Student: The target is the sulfurtransferase TusA from Saezia sanguinis: MLLDTIQVDYELDTRDLPCPVPILATKKKLAQMASGQVLRIRSVDTSSMQAFRGYAKQTGNRLISQEEFGEEFVTVIERR

The starting design is an 80-residue minibinder: SEDDEDLTAEERKRRFARMLEDNMMKSAEKWVRREIAKAAGGGDGDAEDAEISEEEFARLLAAYREEMQPAINEILDDLP

Here is the predicted structure of the unmutated complex.
């Protein structure tokens, strides 16, 4: 229901990237986005999830969700 | 958290930086151990080529940290 209303504007796959590169890649992608656009990020571990949450908080980008799907971890962030 | 209101921007940035550094070091250790295990044929080797001295292990960790430090710096430069 809520997932049906979330539109994802950009996707970023960081599963092949070692820490801290997923955060850097997210920073670069967000810089290319307009305010209010939504980024979905795929990663491989909980350490990345903590880092994405901290990064969103520190930069004012809104953390919409974090979910686990099998071995895949997904973070969704709205550009401030 | 509510405690973030009492922290200076510098303190929040330092806390986030510590988390990134810790996560990077965990990734570095996993990566180095995986490389050693690959060389040893799954960690069961008598192969002398697969053994790494404590000095070489520390050198590999330091090399990983040095390679990733620019990414950490760029992430931190983006914080207020």
């Amino acid at each position: 229901m809520l997932l049906d209303t979330i539109q994802v504007d950009y996707e970023l796959d960081t599963r092949d990237l070692p820490c801290p590169v997923p955060i850097l890649a997210t920073k670069k992608k967000l810089a290319q986005m307009a305010s209010g656009q939504v980024l979905r990020i795929r990663s491989v571990d909980t350490s990345s999830m903590q880092a994405f949450r901290g990064y969103a908080k520190q930069t004012g980008n809104r953390l919409i969700s974090q979910e686990e799907f099998g071995e895949e971890f997904v973070t969704v962030i709205e550009r401030r | 958290s509510e405690d973030d209101e009492d922290l200076t921007a510098e303190e929040r940035k330092r806390r986030f930086a510590r988390m990134l550094e810790d996560n990077m070091m965990k990734s570095a250790e996993k990566w180095v151990r995986r490389e050693i295990a690959k060389a040893a044929g799954g960690g069961d080797g008598d192969a002398e080529d697969a053994e790494i001295s404590e000095e070489e292990f520390a050198r590999l960790l330091a090399a990983y940290r040095e390679e990733m430090q620019p990414a950490i710096n760029e992430i931190l430069d983006d914080l207020p």

Where does it sit?

Tutor: On the target's D16 to P20 loop and the helical stretches V21 to K28 and S47 to T59. All structures and binding changes here are computed predictions, not measurements.

Student: Binder M24 rests on target C19 and P20, while L20 grazes target C19, I23 and A51, and R12 grazes target Q58. What happens with R12E, L20P and M24N?

Tutor: Predicted binding gets much weaker, with no reliable pose. Proline may break the first helix, and asparagine gives up hydrophobic surface.

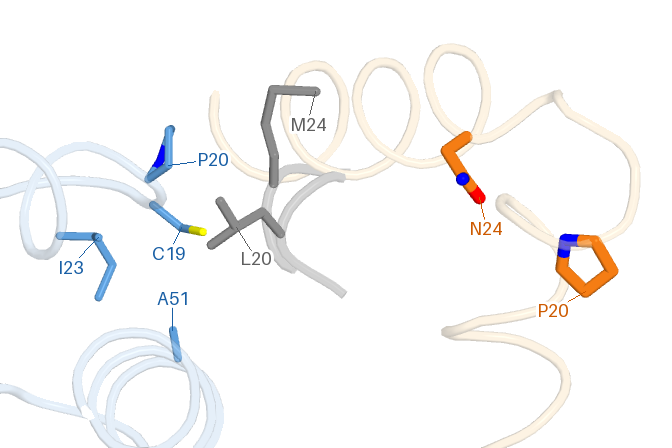
M24N and L20P overlaid on the earlier pose near target C19, P20, I23 and A51, with old side chains gray, new ones orange and target residues blue. Dashes in these pictures mark polar contacts in a single prediction; the text counts only contacts that most of the models share.

Student: Binder E74, I75 and D78 together cover target I23, L24, K27 and Y55. Does a design with E74V, I75Y, D78E and R12I gain or lose affinity?

Tutor: It loses a lot of predicted affinity and cannot be placed confidently. Tyrosine may be too bulky, and valine cannot keep E74's salt bridge to target K27.

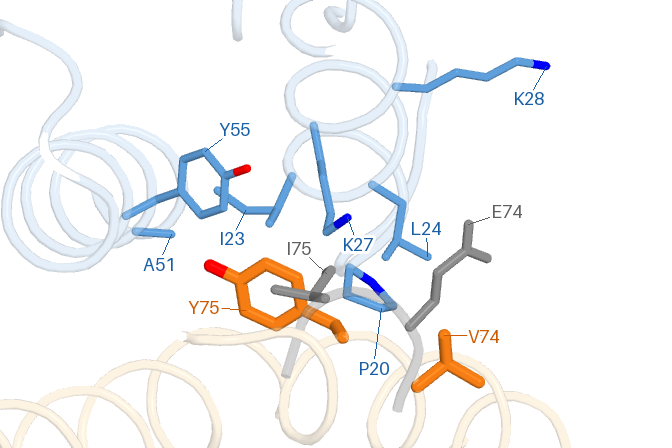
I75Y and E74V near target I23, L24, K27 and Y55.

Student: Binder F16 lies against target G54, Y55 and Q58, and I72, like M24, meets target P20. Do F16M, M24R and I72H improve the binder?

Tutor: It appears not; modelled binding worsens. M16 loses target Q58, and R24 and H72 only skim the target loop, which probably prefers nonpolar partners.

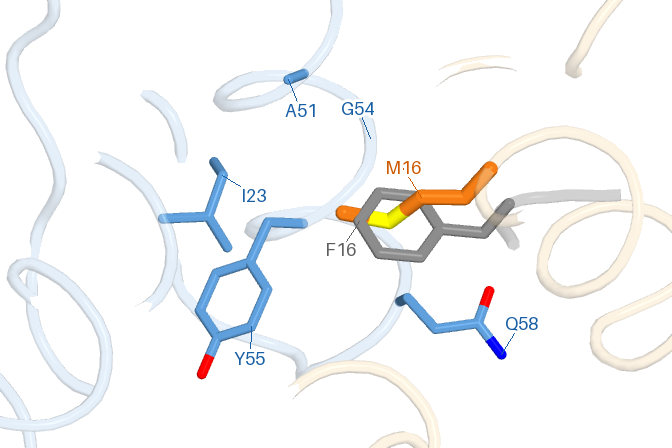
F16M near target G54, Y55 and Q58.

Student: Binder K13 brushes target Q58, N23 hydrogen-bonds to target S47's backbone, and I75 touches target I23, L24 and Y55. With K13Q, N23D, I72V and I75L, is binding stronger, weaker or unchanged?

Tutor: Far weaker, by prediction. D23 lacks the hydrogen bond, and L75 trades target Y55 for K27. Either could contribute.

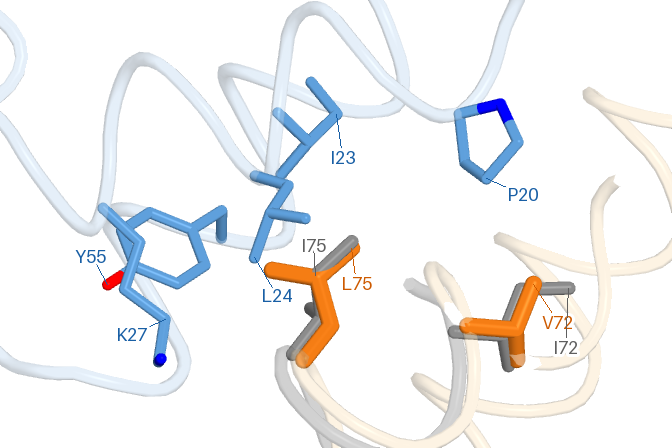
I75L and I72V near target P20, I23, L24 and Y55.

Student: Binder M68 covers target P18, P20 and V21, and L79 joins F16 at target Y55 and Q58. Would F16Q, M68E and L79I mature affinity?

Tutor: No, predicted affinity erodes badly, leaving no dependable pose. Burying glutamate against prolines and valine is probably costly, as is losing the aromatic ring.

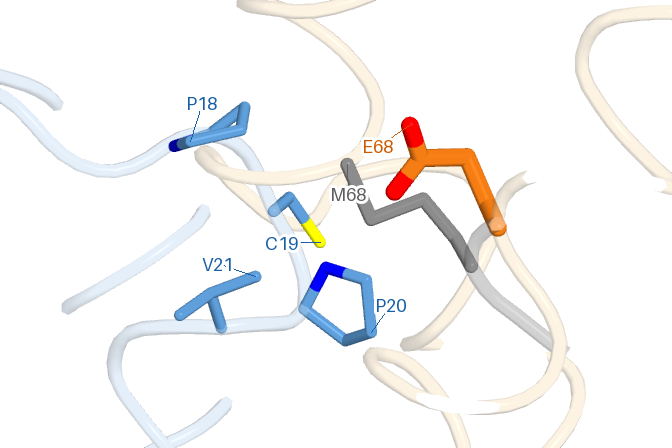
M68E overlaid on the earlier pose near target P18, P20 and V21.

Student: Binder S27 grazes target C19. Does S27V, with L20P and N23D, give better affinity than the best design so far?

Tutor: No, much poorer predicted affinity, and the pose is uncertain. Proline within the helix is again a suspect.

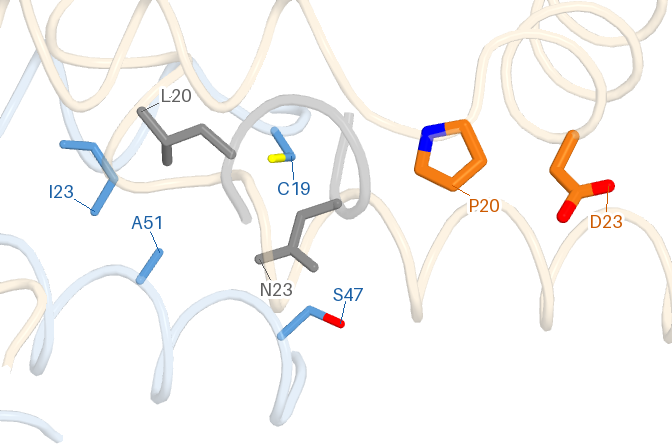
N23D and L20P overlaid on the earlier pose near target C19, S47 and A51.

Student: Binder A71 just reaches target P20 and L24, while E29 and A40 make no steady contact. What happens with E29R, A40Q and A71V?

Tutor: Predicted binding improves, and all three carry forward. V71 nestles against target P20, V21 and L24, plausibly filling a hydrophobic gap, though its effect is not isolated.

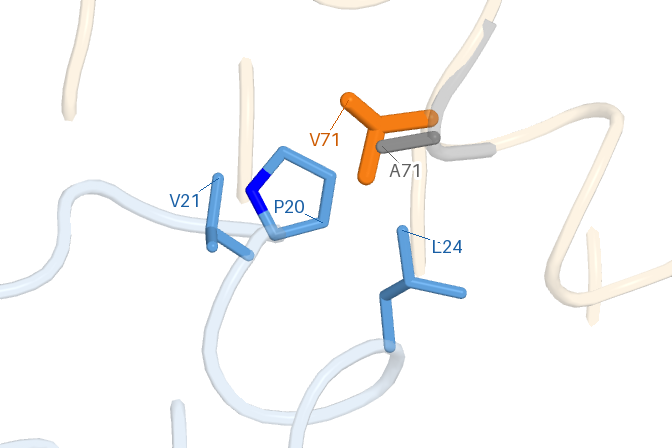
A71V near target P20, V21 and L24.

Student: Here binder D3 forms a salt bridge with target K57. Do D3F, R12I, N23L and V71I gain or lose affinity?

Tutor: They lose predicted affinity. I71 keeps valine's partners, but F3 leaves target K57, and L23 touches target S47 and A51 without the hydrogen bond. Those lost polar contacts may explain it.

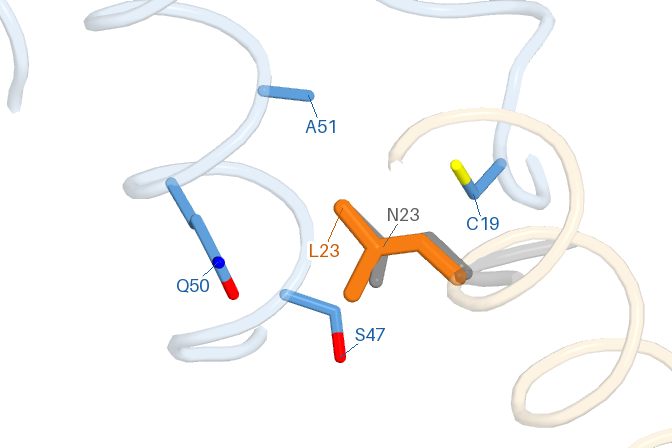
N23L near target S47 and A51.

Student: Binder E21, A28 and L76 have no lasting target contact. Is the binder improved by E21Q, A28S and L76T?

Tutor: The prediction says so, and all three are kept. They stay off the target, so the cause is unclear. Elsewhere, binder W31 gains target D16 and binder R12 gains a backbone hydrogen bond with target Q58, while other contacts lapse.

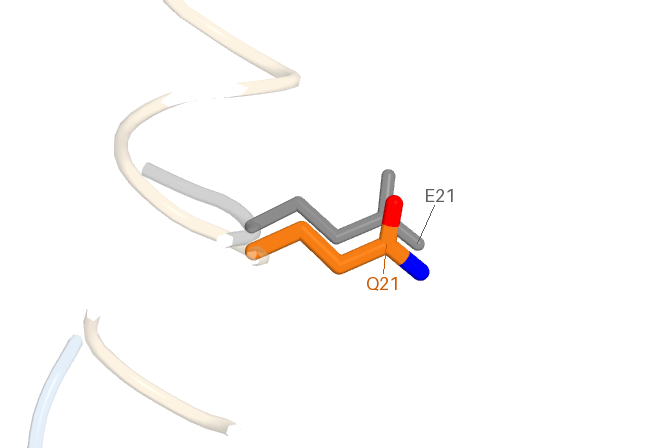
E21Q, with no target residue close enough to draw.

Student: Binder R34 and D78 form salt bridges with target D16 and K27, respectively. How would you sort R12G, R34Q and D78E together: stronger, weaker or no change?

Tutor: A weaker predicted binder. E78 keeps its bridge, but Q34 loses target D16, G12 loses the hydrogen bond, and binder W31 slips off target D16 and L17. A looser hold on that loop may matter.

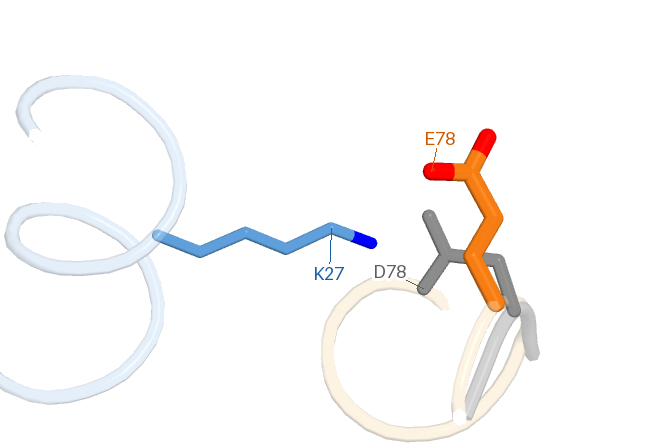
D78E beside target K27.

Student: Binder E74 touches target L24 and has a backbone hydrogen bond with target K27. Do R12H, I72R and E74R beat the best design so far?

Tutor: No, expected affinity is poorer. R72 scarcely reaches target P20, and R74 puts positive charge near target K27, probably repelling it.

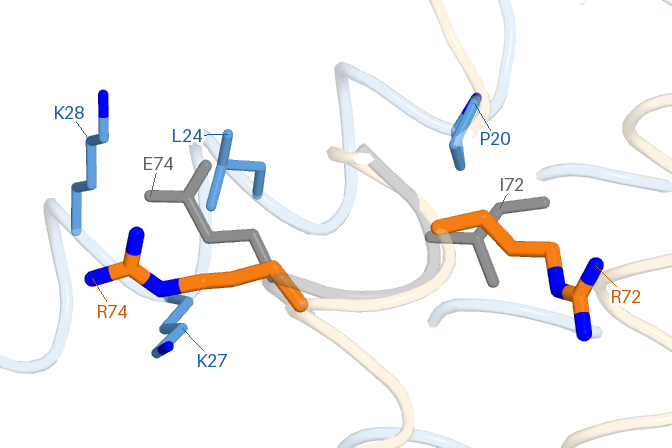
E74R and I72R near target P20, L24 and K27.

Student: Binder L20 now sits beside V71 on target P20, and R15 has no steady partner. What happens with R15Y, L20F and V71A?

Tutor: Computed binding gets far weaker. A71 retains only target P20. F20 meets target I23 and A51, perhaps displacing binder M19, which loses target Q50 and A51.

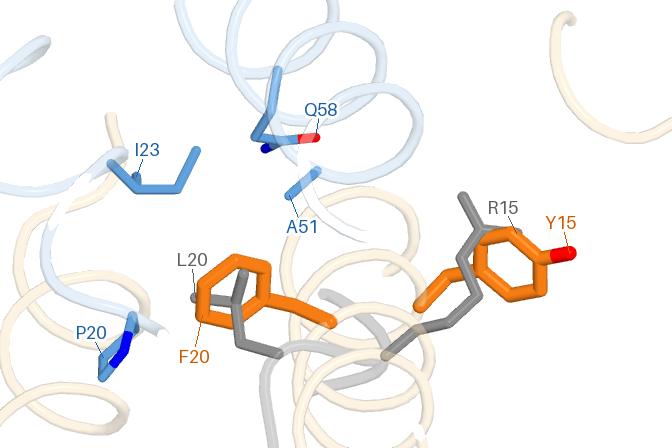
L20F and R15Y near target P20, I23, A51 and Q58.

Student: Binder Y64 leans on target P18, while G43, E66 and P70 lack steady contacts. Do G43P, Y64H, E66A and P70G gain or lose affinity?

Tutor: They gain predicted affinity, and all four carry forward. H64 keeps target P18 and binder M68 regains it, though binder R34 loses its bridge. The second helix may settle differently, but the contacts give no clear cause.

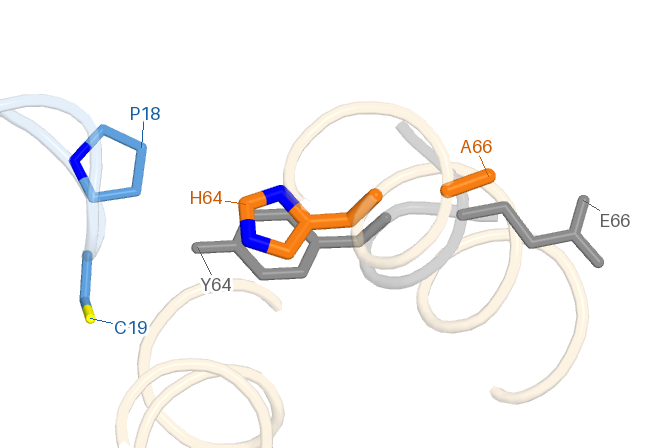
Y64H and E66A near target P18 and C19.

Student: Binder H64, E74 and L79 touch target P18, L24 and Q58, respectively. Do H64T, E74D and L79P improve things?

Tutor: It appears not; predicted binding worsens sharply. T64 and D74, perhaps too short, lose target P18 and L24, and P79 shifts to target T59.

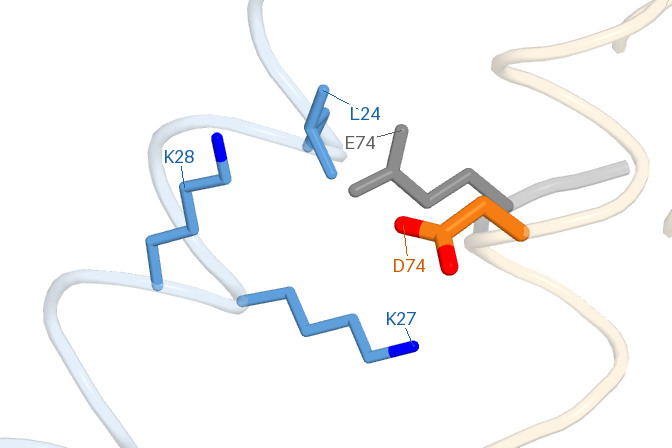
E74D near target L24, K27 and K28.

Student: Binder A9, E35 and K38 have no regular target partner. With A9P, E35Q and K38R, is it stronger, weaker or unchanged?

Tutor: Essentially no predicted change, so they are dropped. R38 forms a salt bridge with target D16, but water may compete enough to cancel any benefit.

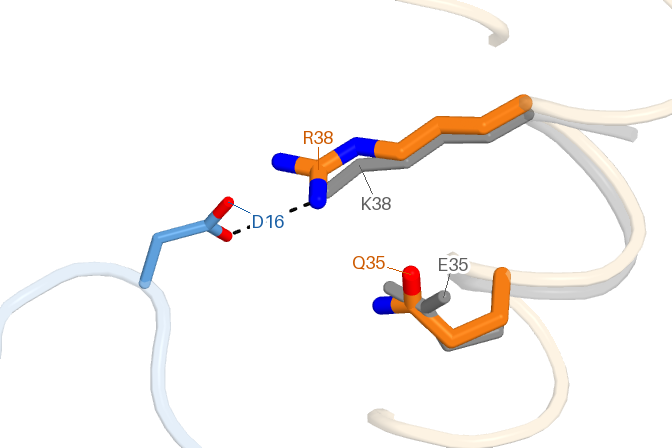
K38R and E35Q near target D16.

Student: Binder S27 still brushes target C19, while Q21, V32 and G45 lack stable contacts. Would Q21R, S27N, V32I and G45A mature affinity?

Tutor: No, modelled affinity stays roughly flat, and none is kept. N27 hydrogen-bonds to target S47, perhaps merely replacing a bond to water.

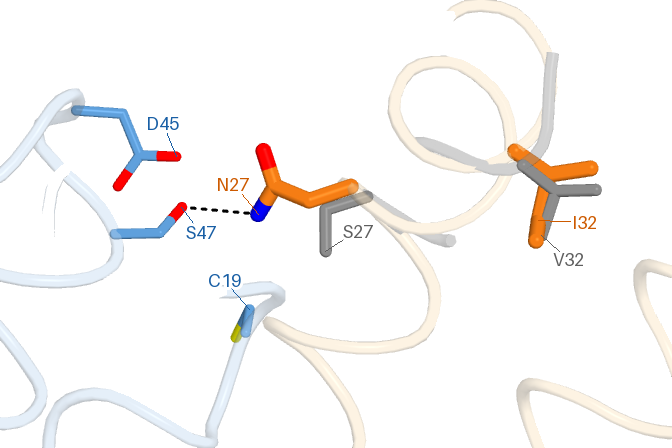
S27N and V32I near target C19, D45 and S47.

Student: Binder D6, G45 and D77 make no consistent contact. Do D6G, G45A and D77K beat the best design so far?

Tutor: No, predicted affinity is about equal, so they are left out. K77 only grazes target K27, and binder D4 loses its salt bridge with target K57, suggesting that bridge adds little.

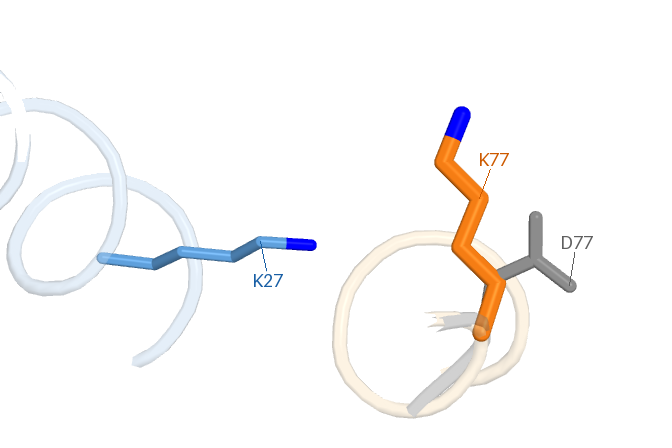
D77K near target K27.

Student: Which design is best overall?

Tutor: The one with the substitutions E21Q, A28S, E29R, A40Q, G43P, Y64H, E66A, P70G, A71V and L76T. It is predicted to bind far better than the start, with a confidently modelled interface.

Its sequence is: SEDDEDLTAEERKRRFARMLQDNMMKSSRKWVRREIAKAQGGPDGDAEDAEISEEEFARLLAAHRAEMQGVINEITDDLP

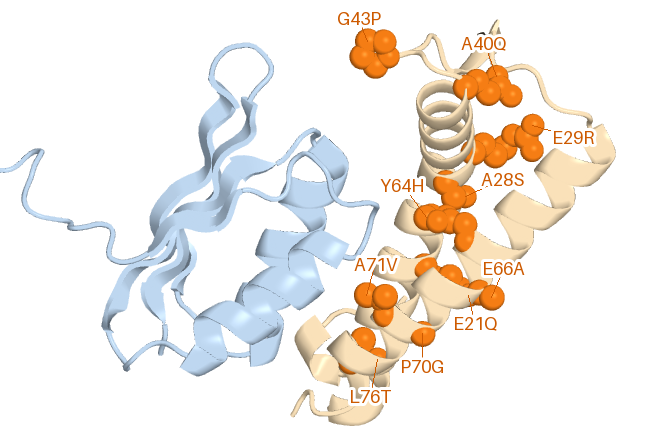
The final complex, with the target pale blue, the binder pale orange and substituted side chains as orange spheres.

Student: What does this target want from a binder?

Tutor: The predictions favor hydrophobic cover from binder M24, M68, V71, I72 and I75 around target P20 and the adjoining helix. They also favor rings at the flanks: binder F16 on target G54, Y55 and Q58, W31 on target D16 to P18, and histidine or tyrosine at binder position 64 on target P18. Binder M19 covers target Q50 and A51, neutral N23 suits target S47, and acidic E74 and D78 suit target K27.

They disfavor proline at binder position 20, charged or polar residues in the hydrophobic patch, and positive charge at binder position 74. Added polar contacts at the rim bring no evident predicted gain. Since the substitutions come in groups, each of these preferences remains an inference.